User: The target is archaeal ferrous iron transport protein A: MTMLLDDMNINNEAKVVAITEPALRTHLLKMGVHEGMIIEVLQRVAKGPMLLRAGSQEIAIGNAHLRKIEVELSGLS

The starting antibody Fv, numbered sequentially along its heavy (HC) and light (LC) chains, is: VH: QVQLVESGGGVVQPGRSLRLSCAASGFTFDDGPMHWVRQAPGKGLEWVAVISKSGSSTYYTDSVKGRFTISRDNSKNTLYLQMNTLRAEDTAVYYCARAQLLTSSPSYYGMEVWGKGTTVTVSS VL: DIQMTQSPSSLSASVGDRVTITCRASQSVSSYLNWYQQKPGKAPKLLIYAASRLQSGVPSRFSGSGSGTDFTLTISSLQPEDFATYYCQQEYSNPETFGGGTKVEIK

The two are predicted to dock like this:
């Protein structure tokens, strides 16, 4: 099942399926986040960034970008 | 049937350790996060800790940080809580809990499946 | 941490009454707010998730509403089996937190 990162609950892991804007994709790649990667949602802040774990790094993604990233919950059939 | 069963509770002196186990059956254990929730006698529910489905990230309530460790063994469908340096205020019934995947809502929401609880009493 | 404040802490009601319980979050939790019922000696039971979605097997007399900081659980016509303690719980931000509970007693 695919969903937007904005709809993901905390403490869950998912695979990044698509980053739809090219500029955002390039920016996230520089931060170590790419399509195919497993990420974990660590924290949310109202009207603020989402904190992710991506590999060994913790990354803050701005609220406006969360609807531009598609994910798939791993282990789902 | 979907089931969680806690074990390992008991009566211990302050400063001692206990390890709780939570055995899961009837669902895919390794597809979601797991929680510990406790309830002191006559008190409300207190969230204690969570662990991600792979075990790679954990979070704790402040009163147990540095003393409790949540872990899981996905090959045994078992969740653990290692409780060190126990205090009287840790006296509670300890529940394990998790969401069950909903087909129309792929995110895990709410703690749908609960164990029956195991009692930890910390007293001299 | 997000504090969840439930009101009232207890109430007395008769079978057939409409019961309303509120939960206020110290910061927005969007719709990541759940309601649980707990009877003495038993584990909690999920009633409502995502603020307003009724859990499978829960009677339709239960409903939830709200988003952001202010949430309501409503029992449209109280039944004998509804005498219990009710908890709200947010899962928007770590650490997750429960409200203090609302005990519903028979009058």
């Amino acid at each position: 099942m695919t969903m937007l990162l904005d709809d993901m609950n905390i403490n869950n892991e998912a695979k990044v399926v698509a980053i739809t804007e090219p500029a955002l994709r390039t920016h996230l790649l520089k931060m170590g986040v790419h399509e195919g990667m497993i990420i974990e949602v660590l924290q949310r802040v109202a009207k603020g960034p989402m904190l992710l774990r991506a590999g060994s790094q913790e990354i803050a993604i701005g609220n406006a970008h969360l609807r531009k990233i598609e994910v798939e919950l791993s282990g789902l059939s | 049937q979907v089931q969680l069963v806690e074990s390992g509770g008991g009566v211990v002196q302050p400063g001692r350790s206990l390890r709780l186990s939570c055995a899961a059956s009837g669902f895919t254990f390794d597809d979601g996060p797991m929680h510990w929730v406790r309830q002191a006698p006559g008190k409300g529910l207190e969230w204690v800790a969570v662990i991600s489905k792979s075990g790679s990230s954990t979070y704790y309530t402040d009163s147990v940080k540095g003393r409790f460790t949540i872990s899981r063994d996905n090959s045994k469908n078992t969740l653990y809580l290692q409780m060190n340096t126990l205090r009287a205020e840790d006296t509670a019934v300890y529940y394990c809990a998790r969401a069950q995947l909903l087909t129309s809502s792929p995110s895990y929401y709410g703690m749908e499946v609960w164990g029956k609880g195991t009692t930890v009493t910390v007293s001299s | 941490d997000i504090q969840m404040t439930q009101s009232p802490s207890s109430l007395s009601a008769s079978v057939g009454d409409r019961v309303t319980i509120t939960c206020r979050a110290s910061q927005s939790v969007s719709s990541y707010l759940n309601w649980y019922q707990q009877k003495p000696g038993k584990a909690p039971k999920l009633l409502i998730y995502a603020a307003s979605r009724l859990q499978s097997g829960v009677p339709s007399r239960f409903s939830g509403s709200g988003s952001g900081t202010d949430f309501t659980l409503t029992i449209s016509s109280l039944q004998p089996e509804d005498f219990a303690t009710y908890y709200c719980q947010q899962e928007y931000s770590n650490p997750e937190t429960f409200g203090g509970g609302t005990k519903v007693e028979i009058k």

All structures and binding outcomes here are computed predictions, not measurements.

The first design combines HC S54H, T103Y and S107Y with LC S93A. Beforehand, HC S54 hydrogen-bonds to target E13, HC S107 to the D7 backbone, and LC S93 to Q43 and the R44 backbone, while HC T103 grazes M1. Claim: this variant binds better. Agree or disagree?

Advisor: Disagree; predicted binding is far worse, with no reliable pose. Losing serine hydrogen bonds while adding bulk may be responsible, but no replacement can be singled out.

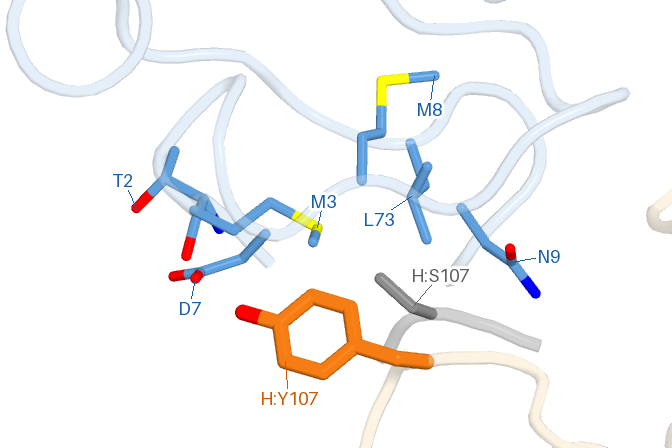
HC S107Y overlaid on the earlier pose, with the old side chain gray, the new orange, and target residues including M3, D7 and N9 blue. Throughout, dashed lines are the polar contacts of just the one model drawn; only those that persist from model to model count as bonds in the text.

User: Next come HC S52T and K53R with LC Q55H. HC S52 hydrogen-bonds to target E13, HC K53 lies against E13 and bonds to S74, and LC Q55 has no lasting contact. How does binding compare?

Advisor: It is predicted to be tighter, making this the baseline. The pose shifts: HC T52 keeps the E13 bond and adds packing against target N11 and E40, while HC R53 reaches L73 and bonds to the E13 and S74 backbones. HC Y59 gains a bond to target E40, and LC H55 stays uninvolved. Fuller packing plausibly helps, though the replacements are not separated.

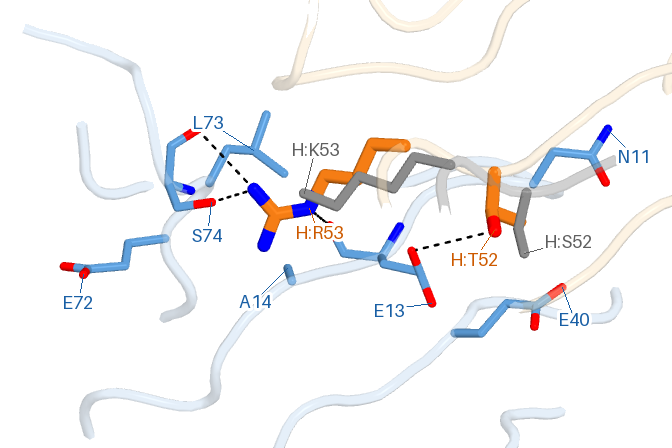
HC K53R and S52T near target N11, E13, E40, L73 and S74.

User: Take HC H35Y with LC S31Y, E91R and N94M. The first two positions skim target N11 and A46; the others hydrogen-bond to N9 and N11, respectively. Stronger or weaker candidate?

Advisor: Much weaker, the prediction suggests, and no trustworthy pose emerges. Larger side chains may disrupt the polar fit around the target's asparagines.

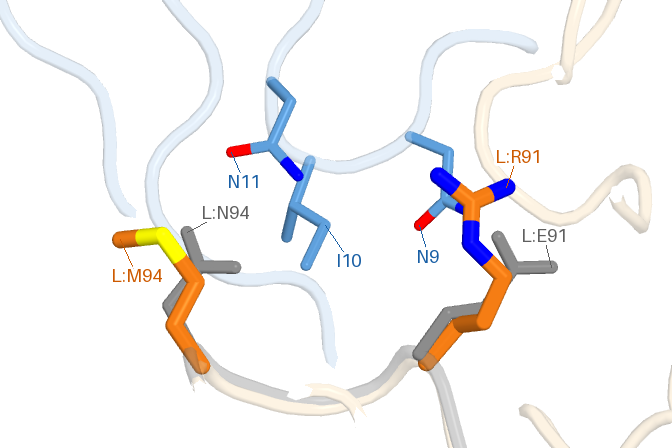
LC N94M and E91R superimposed on the earlier pose beside target N9, I10 and N11.

User: Consider HC V50H, S57E, S104L and Y108M. V50 rests against target N11, S57 bonds to E40 and R53, S104 has no regular partner, and Y108 covers M3, N12 and L73. I claim better binding. Agreed?

Advisor: No; modelled binding is far worse and the placement uncertain. One possible cause is the new glutamate repelling target E40.

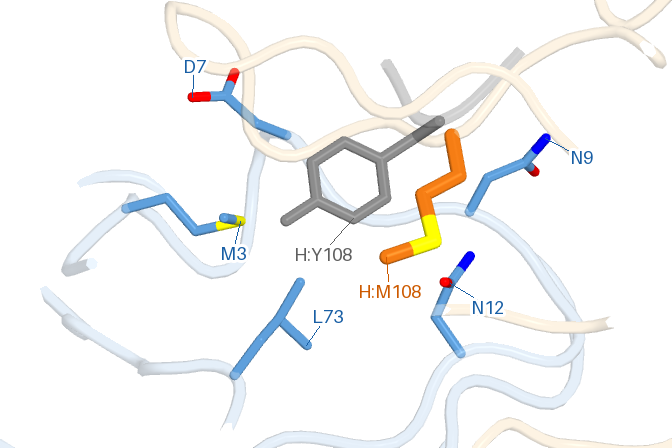
HC Y108M overlaid on the earlier pose near target M3, N12 and L73.

User: HC Y59R alone replaces a tyrosine hydrogen-bonded to target E40. Describe its binding against the baseline.

Advisor: It is predicted to bind more weakly. Arginine forms a salt bridge with E40 but sits near target R53, and packing elsewhere on M3 and N12 is lost. Repulsion probably offsets the attraction.

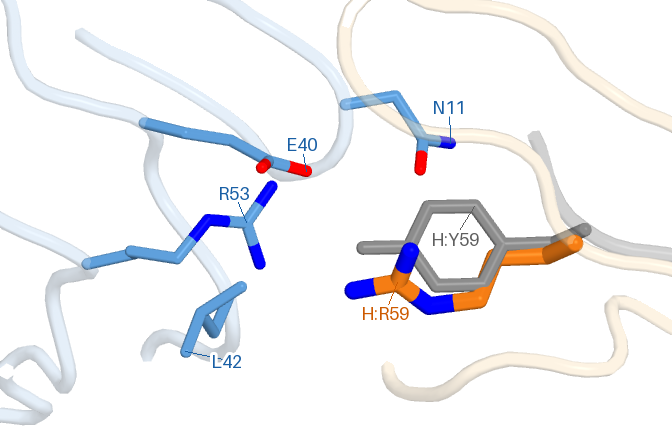
HC Y59R with target N11, E40, L42 and R53.

User: LC S30 hydrogen-bonds to the backbone of target A46. Would LC S30G be stronger or weaker?

Advisor: Weaker, by prediction. Glycine only brushes A46, and several HC packing contacts disappear, although LC Y32 gains a bond to target R44. The serine hydroxyl likely helps secure this edge.

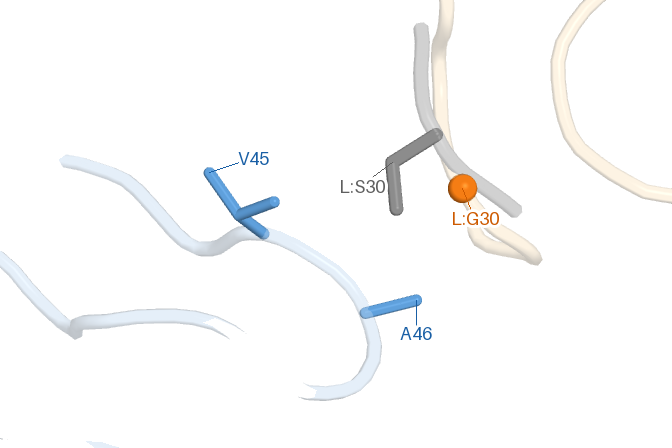
LC S30G beside target V45 and A46.

User: HC Y59V revisits the tyrosine bonded to target E40. Claim: valine binds better. Agree or disagree?

Advisor: Disagree; computed binding is worse. Valine loses that bond and scarcely reaches target N11 as the pose moves. Together with the arginine result, this suggests the position needs a long, uncharged hydrogen-bond donor.

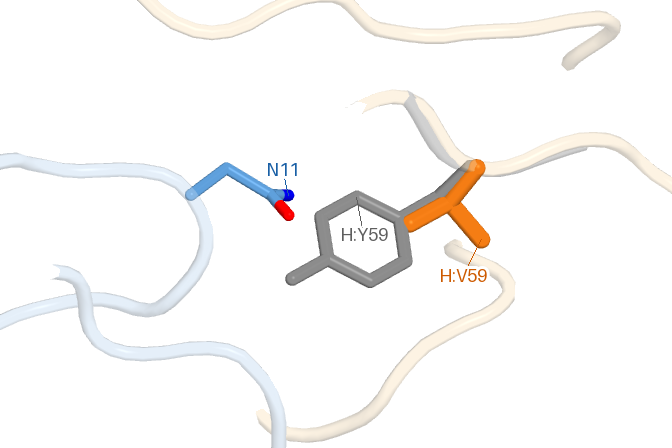
HC Y59V near target N11, with the old binder superimposed on the new pose.

User: Now HC D31R, R53D, S54G and S56Y. D31 grazes target L73, HC R53 contacts E13, L73 and S74, and both serines bond to E13. How does this compare?

Advisor: It binds more tightly in the prediction and becomes the baseline. HC R31 packs against target L73, while HC D53 bonds to N12 and the E13 backbone. HC G54 and Y56 hold E13 through their backbones, with the tyrosine also packing against it, and LC Y92 gains a bond to target Q43. The group may fit around N12 and E13 better, but individual credit is unclear.

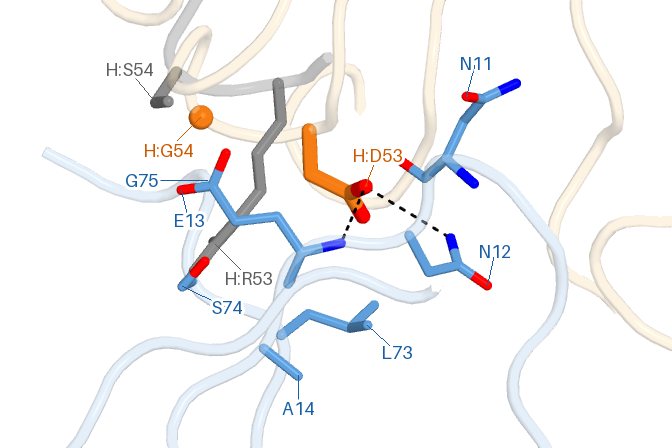
HC R53D and S54G near target N12, E13, L73 and S74.

User: What about HC D30M, P33N, T52Y and Y109W? D30 skims target G75, P33 meets N11, T52 contacts N11, E13 and E40, and Y109 lies against N9. Stronger or weaker?

Advisor: Far weaker is the expectation, with no dependable pose. Tyrosine may overfill threonine's space, though the other replacements could also matter.

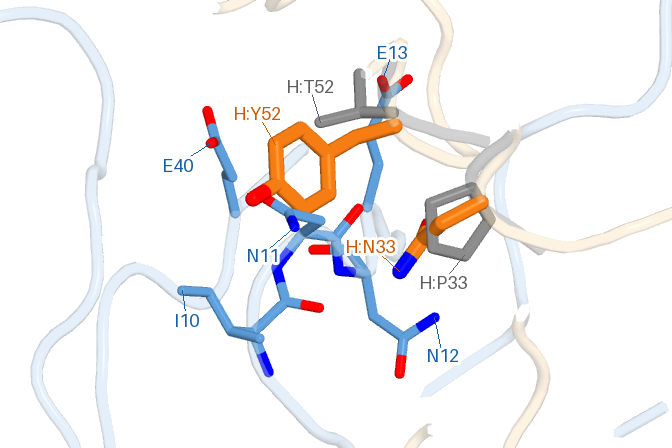
HC T52Y and P33N overlaid on the earlier pose near target N11, E13 and E40.

User: LC E91D shortens a side chain that now only brushes target N9 and I10. Claim: binding improves. Do you agree?

Advisor: I disagree; predicted binding is about equal, so the baseline stays. Aspartate grazes I10, and HC Q100 gains a bond to target N12. This loose contact seems to tolerate either acid.

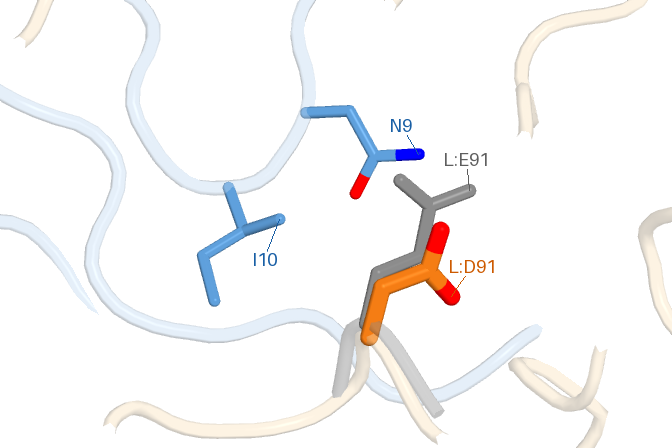
LC E91D beside target N9 and I10.

User: HC D30 lightly touches target G75. Describe binding with HC D30R.

Advisor: Modelled binding is weaker. Arginine merely skims target L76 and S77, and HC D53 loses its packing against E13. These marginal contacts offer no clear explanation.

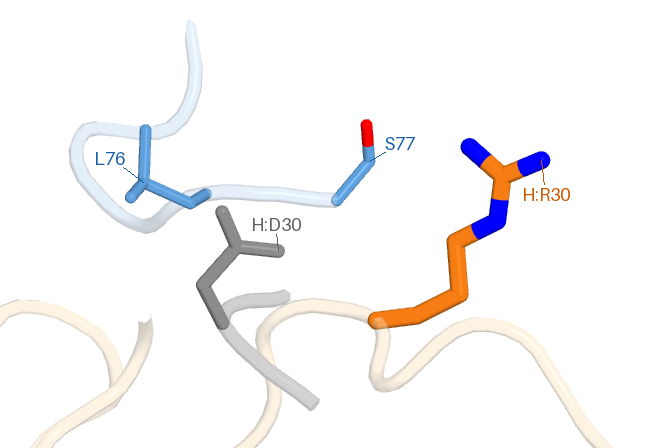
HC D30R near target L76 and S77, with the old binder overlaid on the new pose.

User: HC G32 just reaches target N12. Is HC G32D a stronger or weaker candidate?

Advisor: Weaker, it seems from the prediction. Aspartate finds no stable partner. Despite new hydrogen bonds elsewhere, target E13 loses packing from HC D53 and its bond to HC G54, so the added side chain may disturb the neighbouring loop.

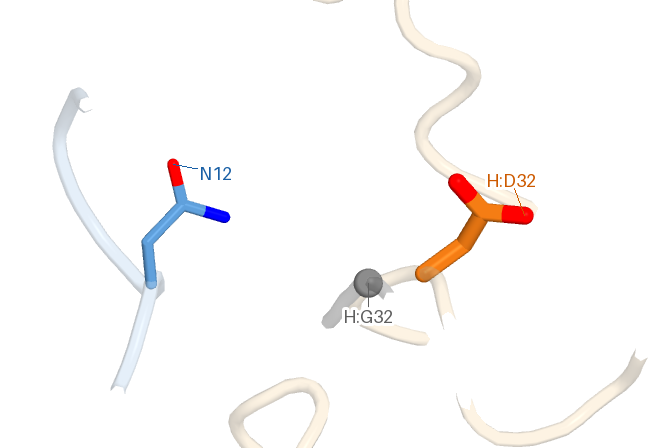
HC G32D beside target N12.

User: Combine HC G55P with LC E91Y and S93P. The old contacts are light: HC G55 with target E13, LC E91 with N9 and I10, and LC S93 with I10 and Q43. A better binder, agree or disagree?

Advisor: Disagree; it is predicted to be far worse, without a settled pose. The prolines may distort their loops, or tyrosine may crowd the interface.

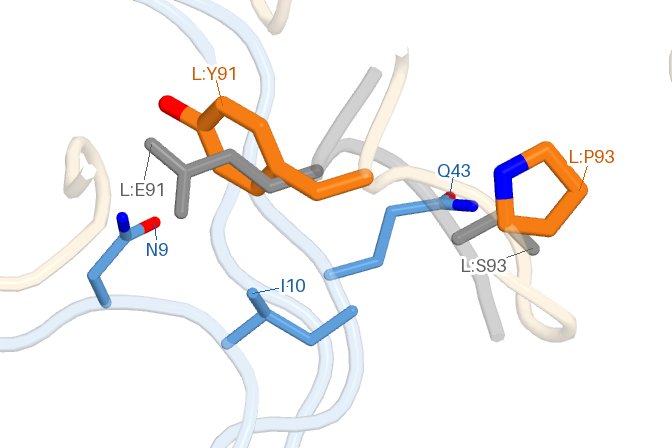
LC E91Y and S93P superimposed on the earlier pose near target N9, I10 and Q43.

User: LC Y92 hydrogen-bonds to target Q43 and packs against Q43 and V45. How does LC Y92W bind by comparison?

Advisor: Far more weakly, as computed. Tryptophan lies against target Q43, R44 and V45 but lacks the hydrogen bond, and LC Y32 and HC D53 lose packing. The larger ring probably unsettles the fit while sacrificing a useful hydroxyl.

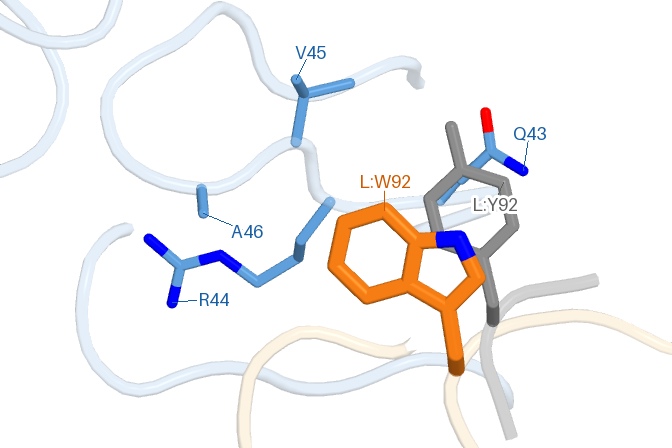
LC Y92W with target Q43, R44, V45 and A46.

User: HC Y56 packs against target E13 and bonds to it through the backbone. Would HC Y56R be stronger or weaker?

Advisor: Stronger, the prediction indicates, and it becomes the baseline. Arginine keeps those contacts, adds a salt bridge to E13, packs against target I38 and bonds to S74. The backbone bond to E13 from HC G54 passes to G55. Positive charge and reach likely suit this spot, even though HC D53 now sits near the similarly charged E13.

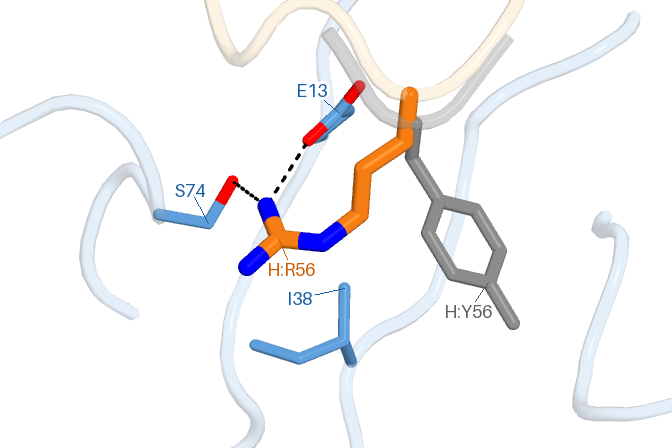
HC Y56R with target E13, I38 and S74.

User: Which design is best overall, and what does this target want?

Advisor: The best carries HC D31R, S52T, K53D, S54G and S56R with LC Q55H, and its predicted binding is far better than the start's: VH: QVQLVESGGGVVQPGRSLRLSCAASGFTFDRGPMHWVRQAPGKGLEWVAVITDGGRSTYYTDSVKGRFTISRDNSKNTLYLQMNTLRAEDTAVYYCARAQLLTSSPSYYGMEVWGKGTTVTVSS VL: DIQMTQSPSSLSASVGDRVTITCRASQSVSSYLNWYQQKPGKAPKLLIYAASRLHSGVPSRFSGSGSGTDFTLTISSLQPEDFATYYCQQEYSNPETFGGGTKVEIK

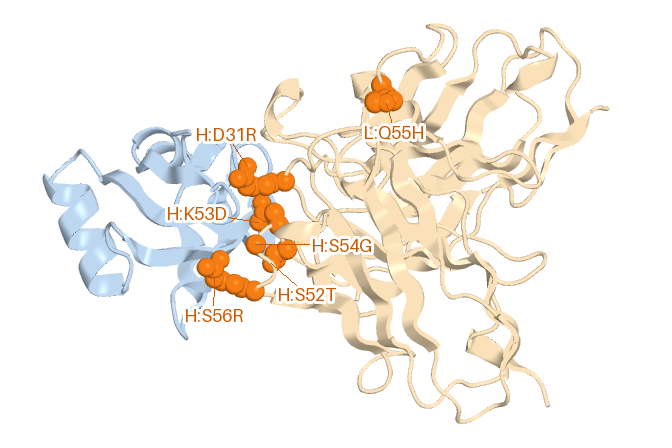
The final complex, with the target pale blue, the binder pale orange and side chains changed from the start as orange spheres.

The predictions favor surrounding target E13 with backbone hydrogen bonds, a compact threonine at HC 52 and arginine at HC 56, the only replacement to help on its own. They also favor uncharged hydroxyls: HC S57 and Y59 at target E40, LC Y92 at Q43, and LC S30 at the A46 backbone. Polar LC N94 and E96 hold target N11, with HC P33 and V50 packed against it.

They disfavor removing the hydroxyls at HC 59, LC 30 or LC 92, even for a salt bridge or a larger ring, and placing arginine at HC 30 or aspartate at HC 32. Combinations that bring bulk or proline near target N9 to E13 mostly fare badly, although the individual culprits remain unknown.